# Designing a minibinder for a GNAT family N-acetyltransferase

The target is a GNAT family N-acetyltransferase from Acetobacteraceae.

Target sequence: MGQAEIRFRPATEADFEYILDLSIRTMRAHLERIGRFDPERRRARMRQHLDAGSLHVIAREGATIGCCGLYDRGPHMELHSVFLEPALQGRGLGAEVFAALREAHPGRAWWIEVLKESPARRFWERQGFVLTGDAPFDWILERAPTA

Starting binder sequence: MTEDEKALAKLKAMLTEKEREELDGFLKKLSPEDQRELVKFMGDFIWHHPGSGITIEEMYEAFLEMKRKAQ

The predicted pose of the binder on its target:
């Protein structure tokens, strides 16, 4: 049984509208429920990440499955804006993506901030992250390097 | 540009025009040191959570609460 290959590439200007649309499609129901959906604000926020070069496109066997923000802080890799195509979510896709990230960046520590209102904390804890900090709106989770 | 001016420009680049006006209003109420700290707080939060939906007014109020607790 072959394993699907997951690859990452830096996003370019050509990817921006896809990434913006994906972020909206994954977050819209939540943001509308809490009264915070604002596509113009979201566009403004995402522009800086593209310009900084942190955004990446995720592909599996040549087909785009999502995006993530990835930034090398020196002591650790910082991960943010992980958005996967909704039709593909479930059945461990998130874990497969993070495993592929670890293979691409071996021996690194990891850092992610998770909104307190988000259910994502449990997922990251299952990936070996532990709570190390508390901020007004978010939890800080870190993962030690592994072999 | 100074480091403070660079930080403010980076934050403003992530904001809508309306939000930039709101930010200017918040900054007028603060000492130069608190202005620097607010810009760092907002910039760091937005960087990590570009899709959160949390408004800069909410960030400003959280900042003020943090300052009260530190006193």
């Amino acid at each position: 049984m072959g394993q699907a290959e997951i690859r990452f590439r830096p996003a370019t200007e050509a990817d921006f509208e896809y990434i913006l649309d994906l972020s909206i499609r994954t977050m819209r129901a939540h943001l509308e429920r809490i009264g915070r959906f604002d596509p113009e604000r979201r566009r403004a926020r995402m522009r800086q990440h593209l310009d900084a070069g942190s955004l990446h496109v995720i592909a599996r066997e040549g087909a785009t499955i999502g995006c993530c923000g990835l930034y090398d802080r020196g002591p650790h890799m910082e991960l943010h804006s992980v958005f996967l195509e909704p039709a593909l979510q479930g059945r461990g896709l998130g874990a497969e993506v993070f495993a592929a990230l670890r293979e691409a960046h071996p021996g690194r520590a990891w850092w992610i901030e998770v909104l307190k209102e988000s259910p994502a904390r449990r997922f990251w804890e299952r990936q070996g992250f532990v709570l190390t900090g508390d901020a007004p709106f978010d939890w800080i989770l870190e993962r030690a390097p592994t072999a | 540009m100074t480091e403070d001016e660079k930080a403010l420009a980076k934050l403003k680049a992530m904001l809508t025009e309306k939000e930039r006006e709101e930010l200017d209003g918040f900054l007028k109420k603060l000492s130069p040191e608190d202005q620097r700290e607010l810009v760092k707080f907002m910039g760091d939060f937005i960087w990590h959570h570009p899709g959160s939906g949390i408004t800069i007014e909410e960030m400003y109020e959280a900042f003020l609460e943090m300052k009260r607790k530190a006193q």

All structures and binding effects here are computed predictions, not laboratory measurements.

## The end of binder helix 3 and its surroundings

Q: How do glutamine in place of Lys10, phenylalanine in place of Leu15 and glycine in place of Pro50 affect the binder's recognition of the target?

A: Predicted recognition suffers, and no reliable bound arrangement emerges. Lys10 and Leu15 only graze the target, whereas Pro50 rests against target Arg45, Met46 and His49. Glycine may loosen that loop, though the replacements cannot be judged separately. The starting sequence remains the working design.

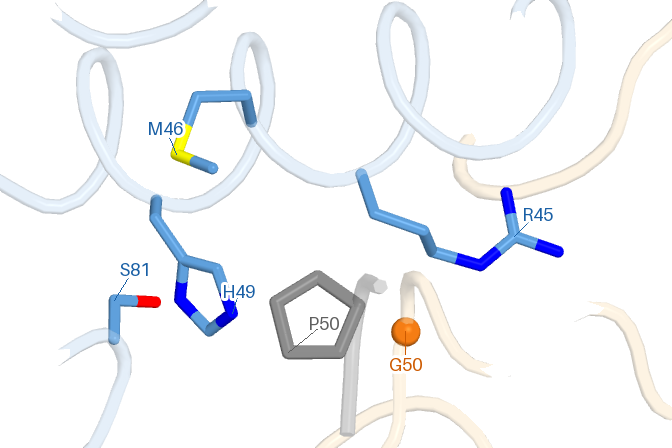
Glycine in place of Pro50 near target Arg45, Met46 and His49, with the old side chain gray, the new one orange and target residues blue. In every panel, a dashed line is a polar contact in that particular model; the discussion ignores those that don't recur across predictions.

Q: Does arginine in place of His48 reduce the binder's hold on the target?

A: No, the predicted hold is about the same, and the replacement is not kept. His48, in helix 3, hydrogen-bonds to target Glu78 and touches Glu113. Arginine forms salt bridges with both and reaches Trp111, but nearby target Arg73 shares its positive charge, perhaps cancelling the benefit.

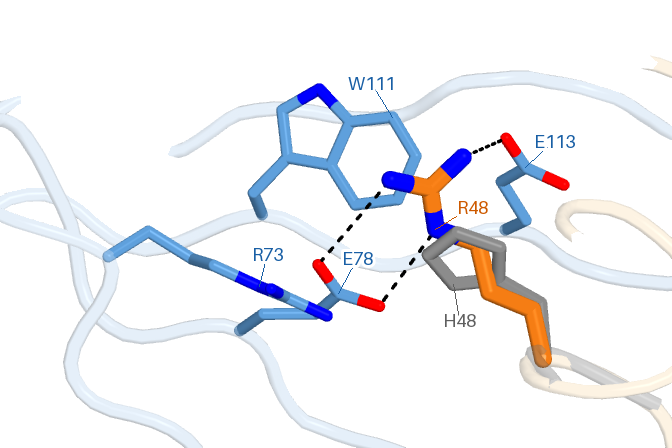
Arginine in place of His48, with target Arg73, Glu78, Trp111 and Glu113.

## The binder facing target Arg36 and Phe137

Q: Would methionine in place of Ile54, aspartate in place of Glu58 and histidine in place of Met66 make a stronger or weaker candidate?

A: Far weaker, the prediction suggests, and its position on the target is uncertain. In the working design, Ile54 lies against target Phe137, Met66 touches Pro136, and Glu58 in helix 4 forms a salt bridge with Arg36. Aspartate keeps the charge but may be too short, and the nonpolar contacts may suffer too.

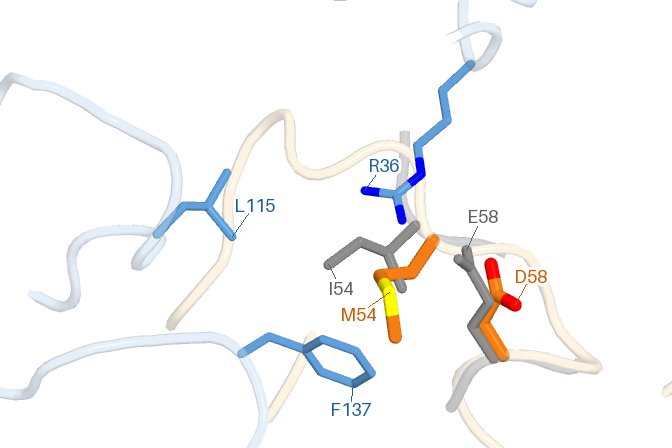
Methionine in place of Ile54 and aspartate in place of Glu58, overlaid on the earlier pose near target Arg36, Leu115 and Phe137.

Q: Might a candidate with leucine in place of both Phe45 and Glu58 bind more poorly?

A: Yes, poorer binding is expected, with no dependable model of the complex. Phe45, in helix 3, covers target Leu115, Phe137 and Asp138. Leucine offers less surface there, and at position 58 it cannot pair with target Arg36. Either loss could matter.

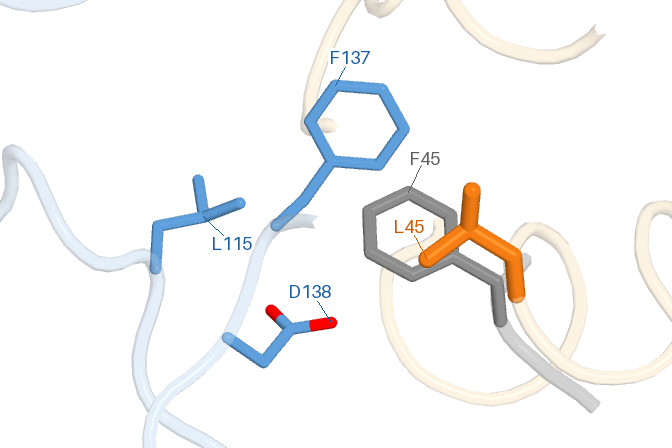
Leucine in place of Phe45, with target Leu115, Phe137 and Asp138.

Q: What does proline in place of Gly53 do to recognition?

A: Predicted recognition improves. Gly53, in the loop after helix 3, offers only a backbone hydrogen bond to target Arg41. Proline nestles against target Leu31, Ile34 and Arg36 and bonds to Arg36 through its backbone, while binder Ser52 and Ile54 take over bonding to Arg41. Its ring probably both fills a nonpolar patch and steadies the loop. Pro53 joins the working design.

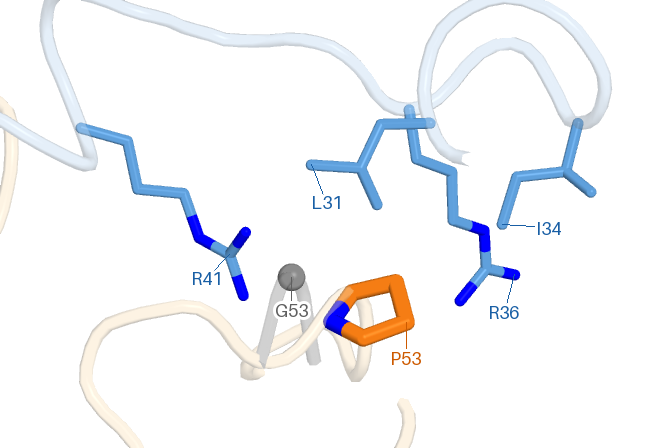
Proline in place of Gly53, with target Leu31, Ile34, Arg36 and Arg41.

Q: Do leucine in place of Met14 and tyrosine in place of Glu58 loosen the hold?

A: Yes, the predicted hold is greatly reduced, and the binder cannot be placed with confidence. Met14, in helix 1, leans on target Arg45 and Gln48, and branched leucine may fit differently. Tyrosine removes the charge that pairs with target Arg36, though Glu58 again changes in company.

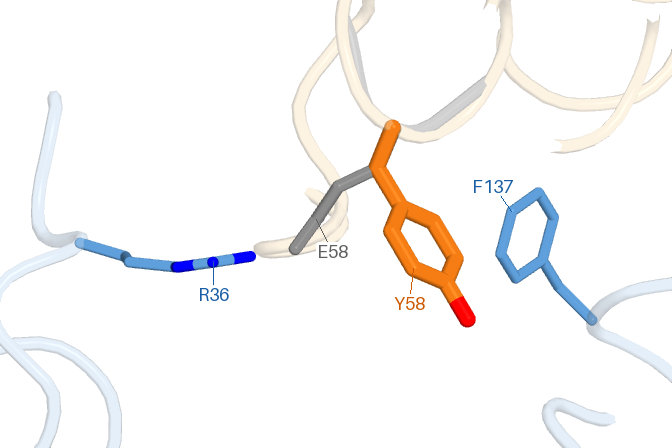
Tyrosine in place of Glu58, overlaid on the earlier pose near target Arg36 and Phe137.

## Binder positions 48 to 51 and the target's strands

Q: Is a candidate with methionine in place of Leu15 and aspartate in place of Gly51 stronger or weaker?

A: Stronger, according to the prediction, and both replacements are carried forward. Like leucine, Met15 only brushes target Ala44 and Arg45. Asp51 trades glycine's backbone hydrogen bond to target Arg42 for contact with Phe83. Added side-chain contact may help, but these small differences do not clearly explain the gain.

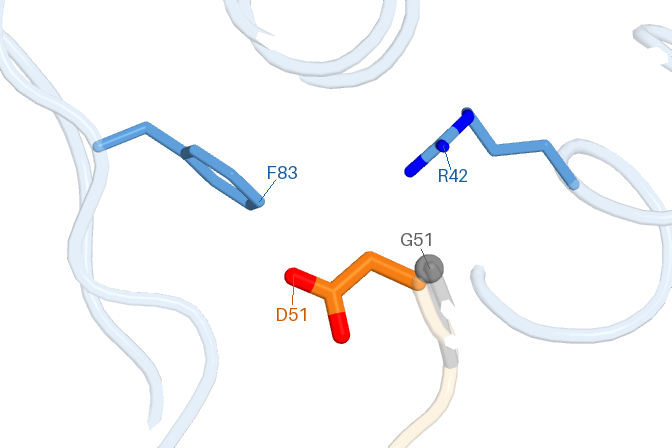
Aspartate in place of Gly51, with target Arg42 and Phe83.

Q: Should poorer binding be expected with methionine in place of His48 and arginine in place of Glu58?

A: Yes, predicted binding is much poorer, and no trustworthy complex results. Methionine cannot reproduce the hydrogen bonds that His48 now makes with target Arg73 and Glu78. Arginine at 58 puts a positive charge opposite target Arg36, plausibly turning attraction into repulsion.

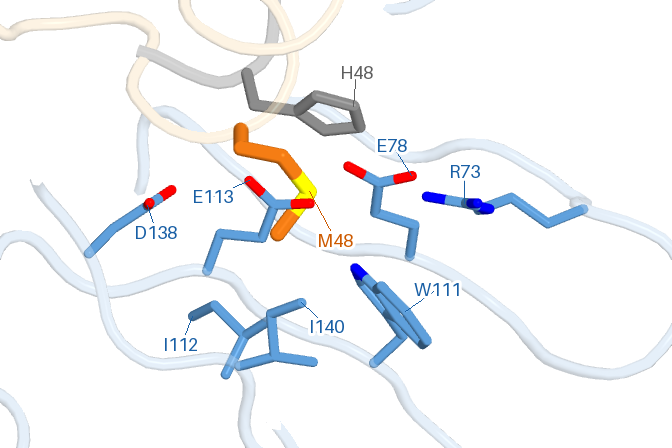
Methionine in place of His48, overlaid on the earlier pose near target Arg73, Glu78 and Glu113.

Q: How does recognition respond to serine in place of Met14 and valine in place of His48?

A: Predicted recognition is essentially unchanged, so neither is adopted here. Ser14 keeps the backbone hydrogen bond to target Arg45 but leaves Gln48. Val48 touches only target Glu113, while binder Trp47 picks up a hydrogen bond to Glu78. Histidine's bonds thus seem dispensable, which points toward Arg58 as the previous candidate's problem without proving it.

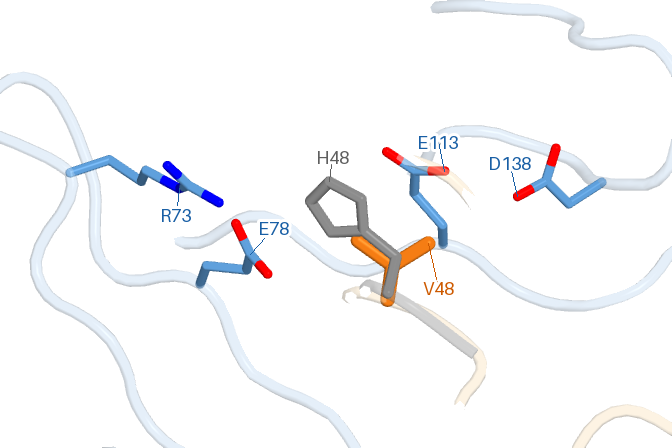
Valine in place of His48, with target Arg73, Glu78 and Glu113.

Q: Is the hold reduced by lysine in place of His48, alanine in place of His49 and leucine in place of Met59?

A: No, the predicted hold becomes firmer, and all three enter the working design. Lys48 forms a salt bridge with target Glu78 and touches Trp111. Ala49 keeps contact with target Glu113 but gives up histidine's contacts with Val114, Leu115 and Asp138. Leu59 makes no lasting contact, where methionine grazed target Phe137.

Binder Phe45 shifts to target Ala135, and Pro50 reaches His80. Binder Asp51 now forms a salt bridge with target Arg42 and hydrogen-bonds to Ser81. The smaller Ala49 may let the loop settle differently, but credit belongs to the set.

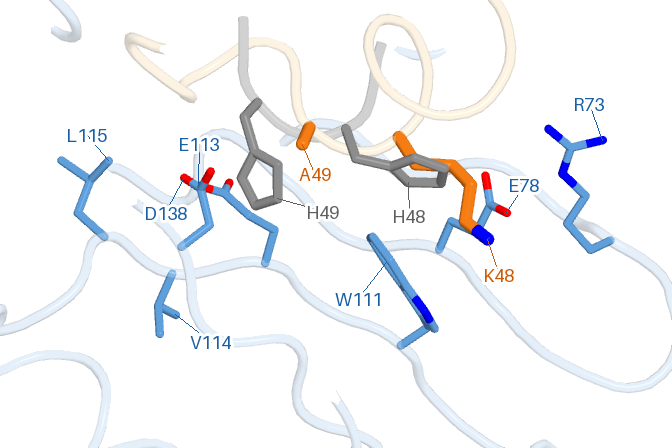
Lysine in place of His48 and alanine in place of His49, with target Glu78, Trp111, Glu113, Leu115 and Asp138.

Q: Do tryptophan in place of Met14, tyrosine in place of Trp47 and arginine in place of Asp51 yield a stronger or weaker candidate?

A: A much weaker one is predicted. Trp14 adds contacts around target Arg45 and His49, but Tyr47 abandons tryptophan's seat on target Gln48, His49, Ala52 and Tyr71 for Arg73. Arg51 pairs with target Glu113 while losing the Arg42 salt bridge and the Ser81 bonds. Binder Lys48 also loses target Glu78. The new contacts apparently cannot make up for the old.

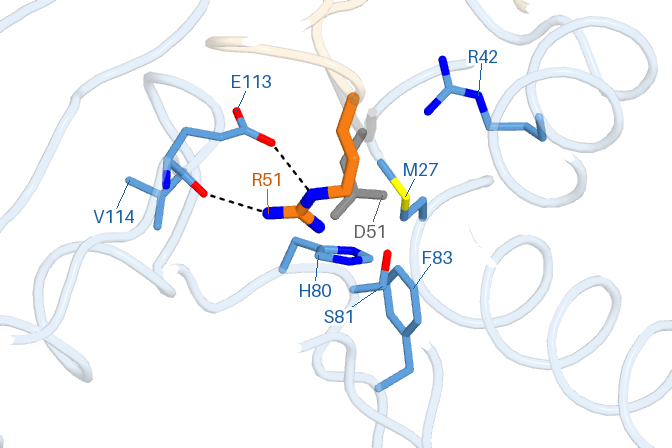
Arginine in place of Asp51, with target Met27, Arg42, Ser81, Phe83 and Glu113.

Q: Might histidine in place of Ala49, phenylalanine in place of Asp51 and glycine in place of Pro53 impair binding?

A: Yes, far poorer binding is expected. His49 recovers its former contacts, and Phe51 spreads across target Ser23, Arg42, Met46, Ser81 and Phe83, but without aspartate's salt bridge or Ser81 bonds. Gly53 loses proline's packing on target Leu31, Arg36, Leu115 and Phe137. Binder Lys48 again parts from target Glu78. Extra bulk seems a poor substitute for matched polar groups and a rigid loop.

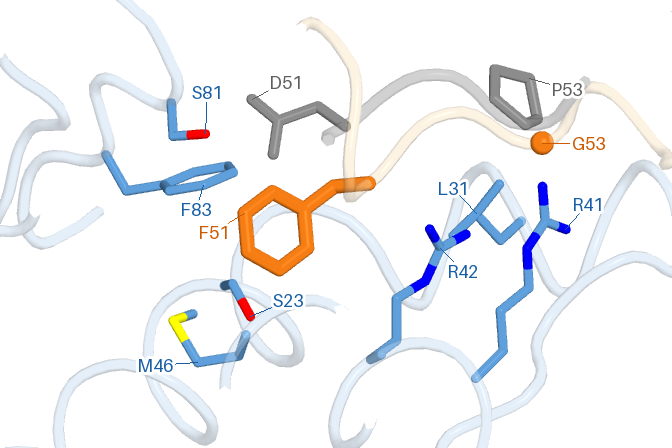
Phenylalanine in place of Asp51 and glycine in place of Pro53, with target Leu31, Arg42, Met46, Ser81 and Phe83.

## Binder helices 1 and 3

Q: What is the effect on recognition of aspartate in place of Ile46?

A: Predicted recognition suffers badly, leaving no convincing bound structure. Ile46, in helix 3, presses against target Arg45. An acid might seem a natural partner, but arginine also has a long nonpolar stem. Aspartate probably loses that packing, and it is also less favorable in a helix.

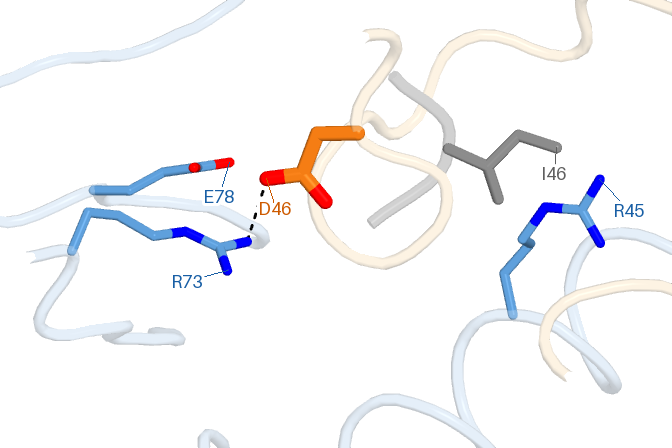
Aspartate in place of Ile46, with target Arg45, Arg73 and Glu78.

Q: Do serine in place of Met14, tyrosine in place of Phe41 and arginine in place of Lys48 weaken the hold?

A: No, a firmer hold is predicted, and the working design takes all three. Ser14 keeps contact with target Gln48 and adds a backbone hydrogen bond to Arg45. Neither residue at binder position 41 touches the target consistently. Arg48 preserves lysine's contacts with target Glu78 and Trp111, despite nearby Arg73. Ser14 and Arg48 each appeared earlier without a gain, and the contacts leave this improvement largely unexplained.

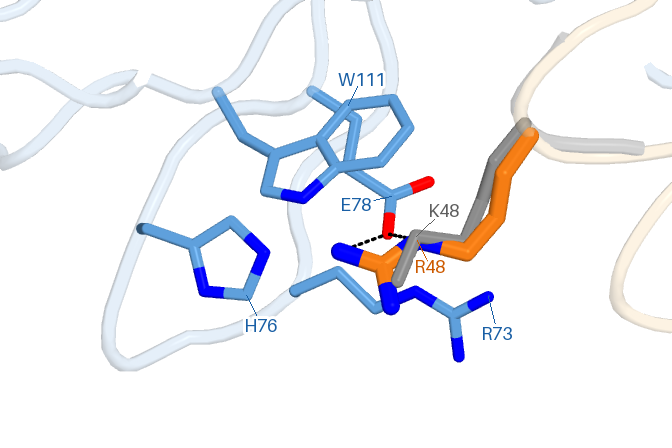
Arginine in place of Lys48, with target Arg73, Glu78 and Trp111.

## The loop between binder helices 3 and 4

Q: Would asparagine in place of Pro53 give a stronger or weaker candidate?

A: Far weaker, by prediction. Asparagine still touches target Leu31 and Arg36 and hydrogen-bonds to the backbone of Arg36 and Asp38, but it loses Leu115 and Phe137. As with glycine, the likely shortcoming is the absence of proline's rigid, nonpolar ring.

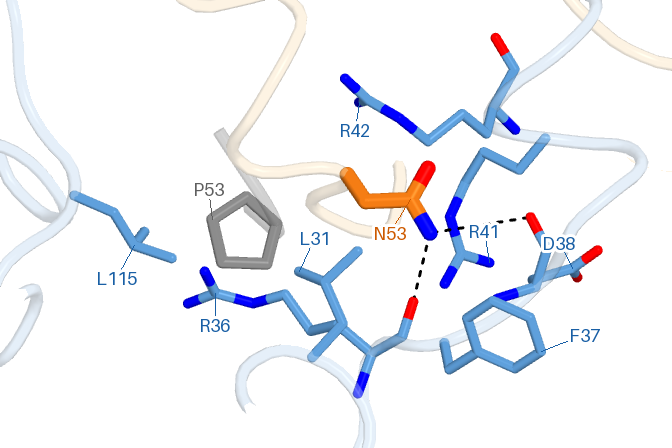
Asparagine in place of Pro53, with target Leu31, Arg36, Asp38, Arg41 and Leu115.

Q: Might valine in place of Asp51 and leucine in place of Ile54 lead to poorer binding?

A: Yes, much poorer binding is expected, and the binder's placement becomes unreliable. Valine cannot supply aspartate's salt bridge to target Arg42 or its side-chain bonding to Ser81. Leucine alters the shape resting on target Pro136. The lost acid is the likelier cause, though it is not tested alone.

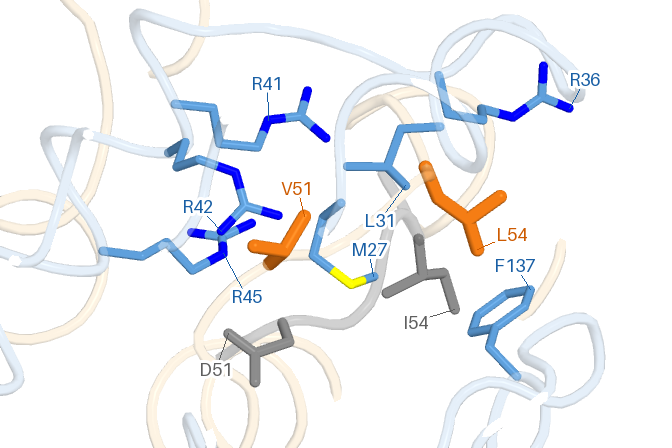
Valine in place of Asp51 and leucine in place of Ile54, with target Met27, Arg42 and Phe137.

## The whole interface

The best design carries Ser14, Met15, Tyr41, Arg48, Ala49, Asp51, Pro53 and Leu59. It is predicted to bind far better than the starting design, with a confidently modelled interface.

Final binder sequence: MTEDEKALAKLKASMTEKEREELDGFLKKLSPEDQRELVKYMGDFIWRAPDSPITIEELYEAFLEMKRKAQ

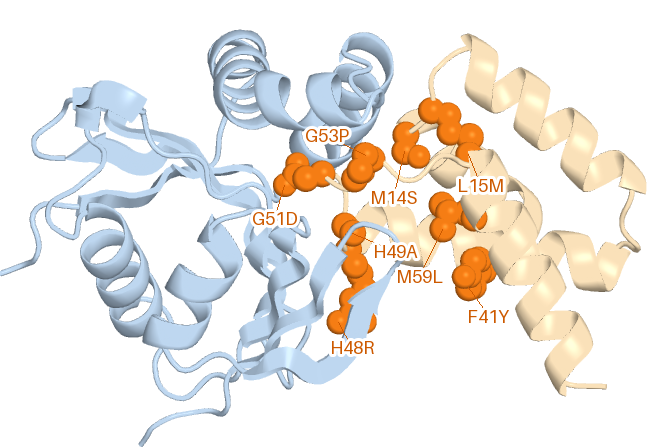
The final complex, with the target pale blue, the binder pale orange and side chains that differ from the start as orange spheres.

The predictions favor an interface centered on the end of binder helix 3 and the following loop. Single replacements give the clearest support to proline at 53, against target Leu31 and Arg36, and nonpolar isoleucine at 46, against target Arg45.

Combined replacements suggest keeping aspartate at 51 for target Arg42 and Ser81, glutamate at 58 for target Arg36, and tryptophan at 47 for target His49 and Tyr71. They also lean toward phenylalanine at 45, a small residue at 49, proline at 50 and isoleucine at 54. Position 48 is more tolerant, with lysine or arginine pairing with target Glu78. Binder Ser14, Thr16 and Glu19 complete the interface along the target helix bearing Arg41 and Arg45.

The predictions argue against an acid at 46, glycine or asparagine at 53 and, less directly, removing or reversing the negative charge at 51 or 58, or shortening the side chain at 58.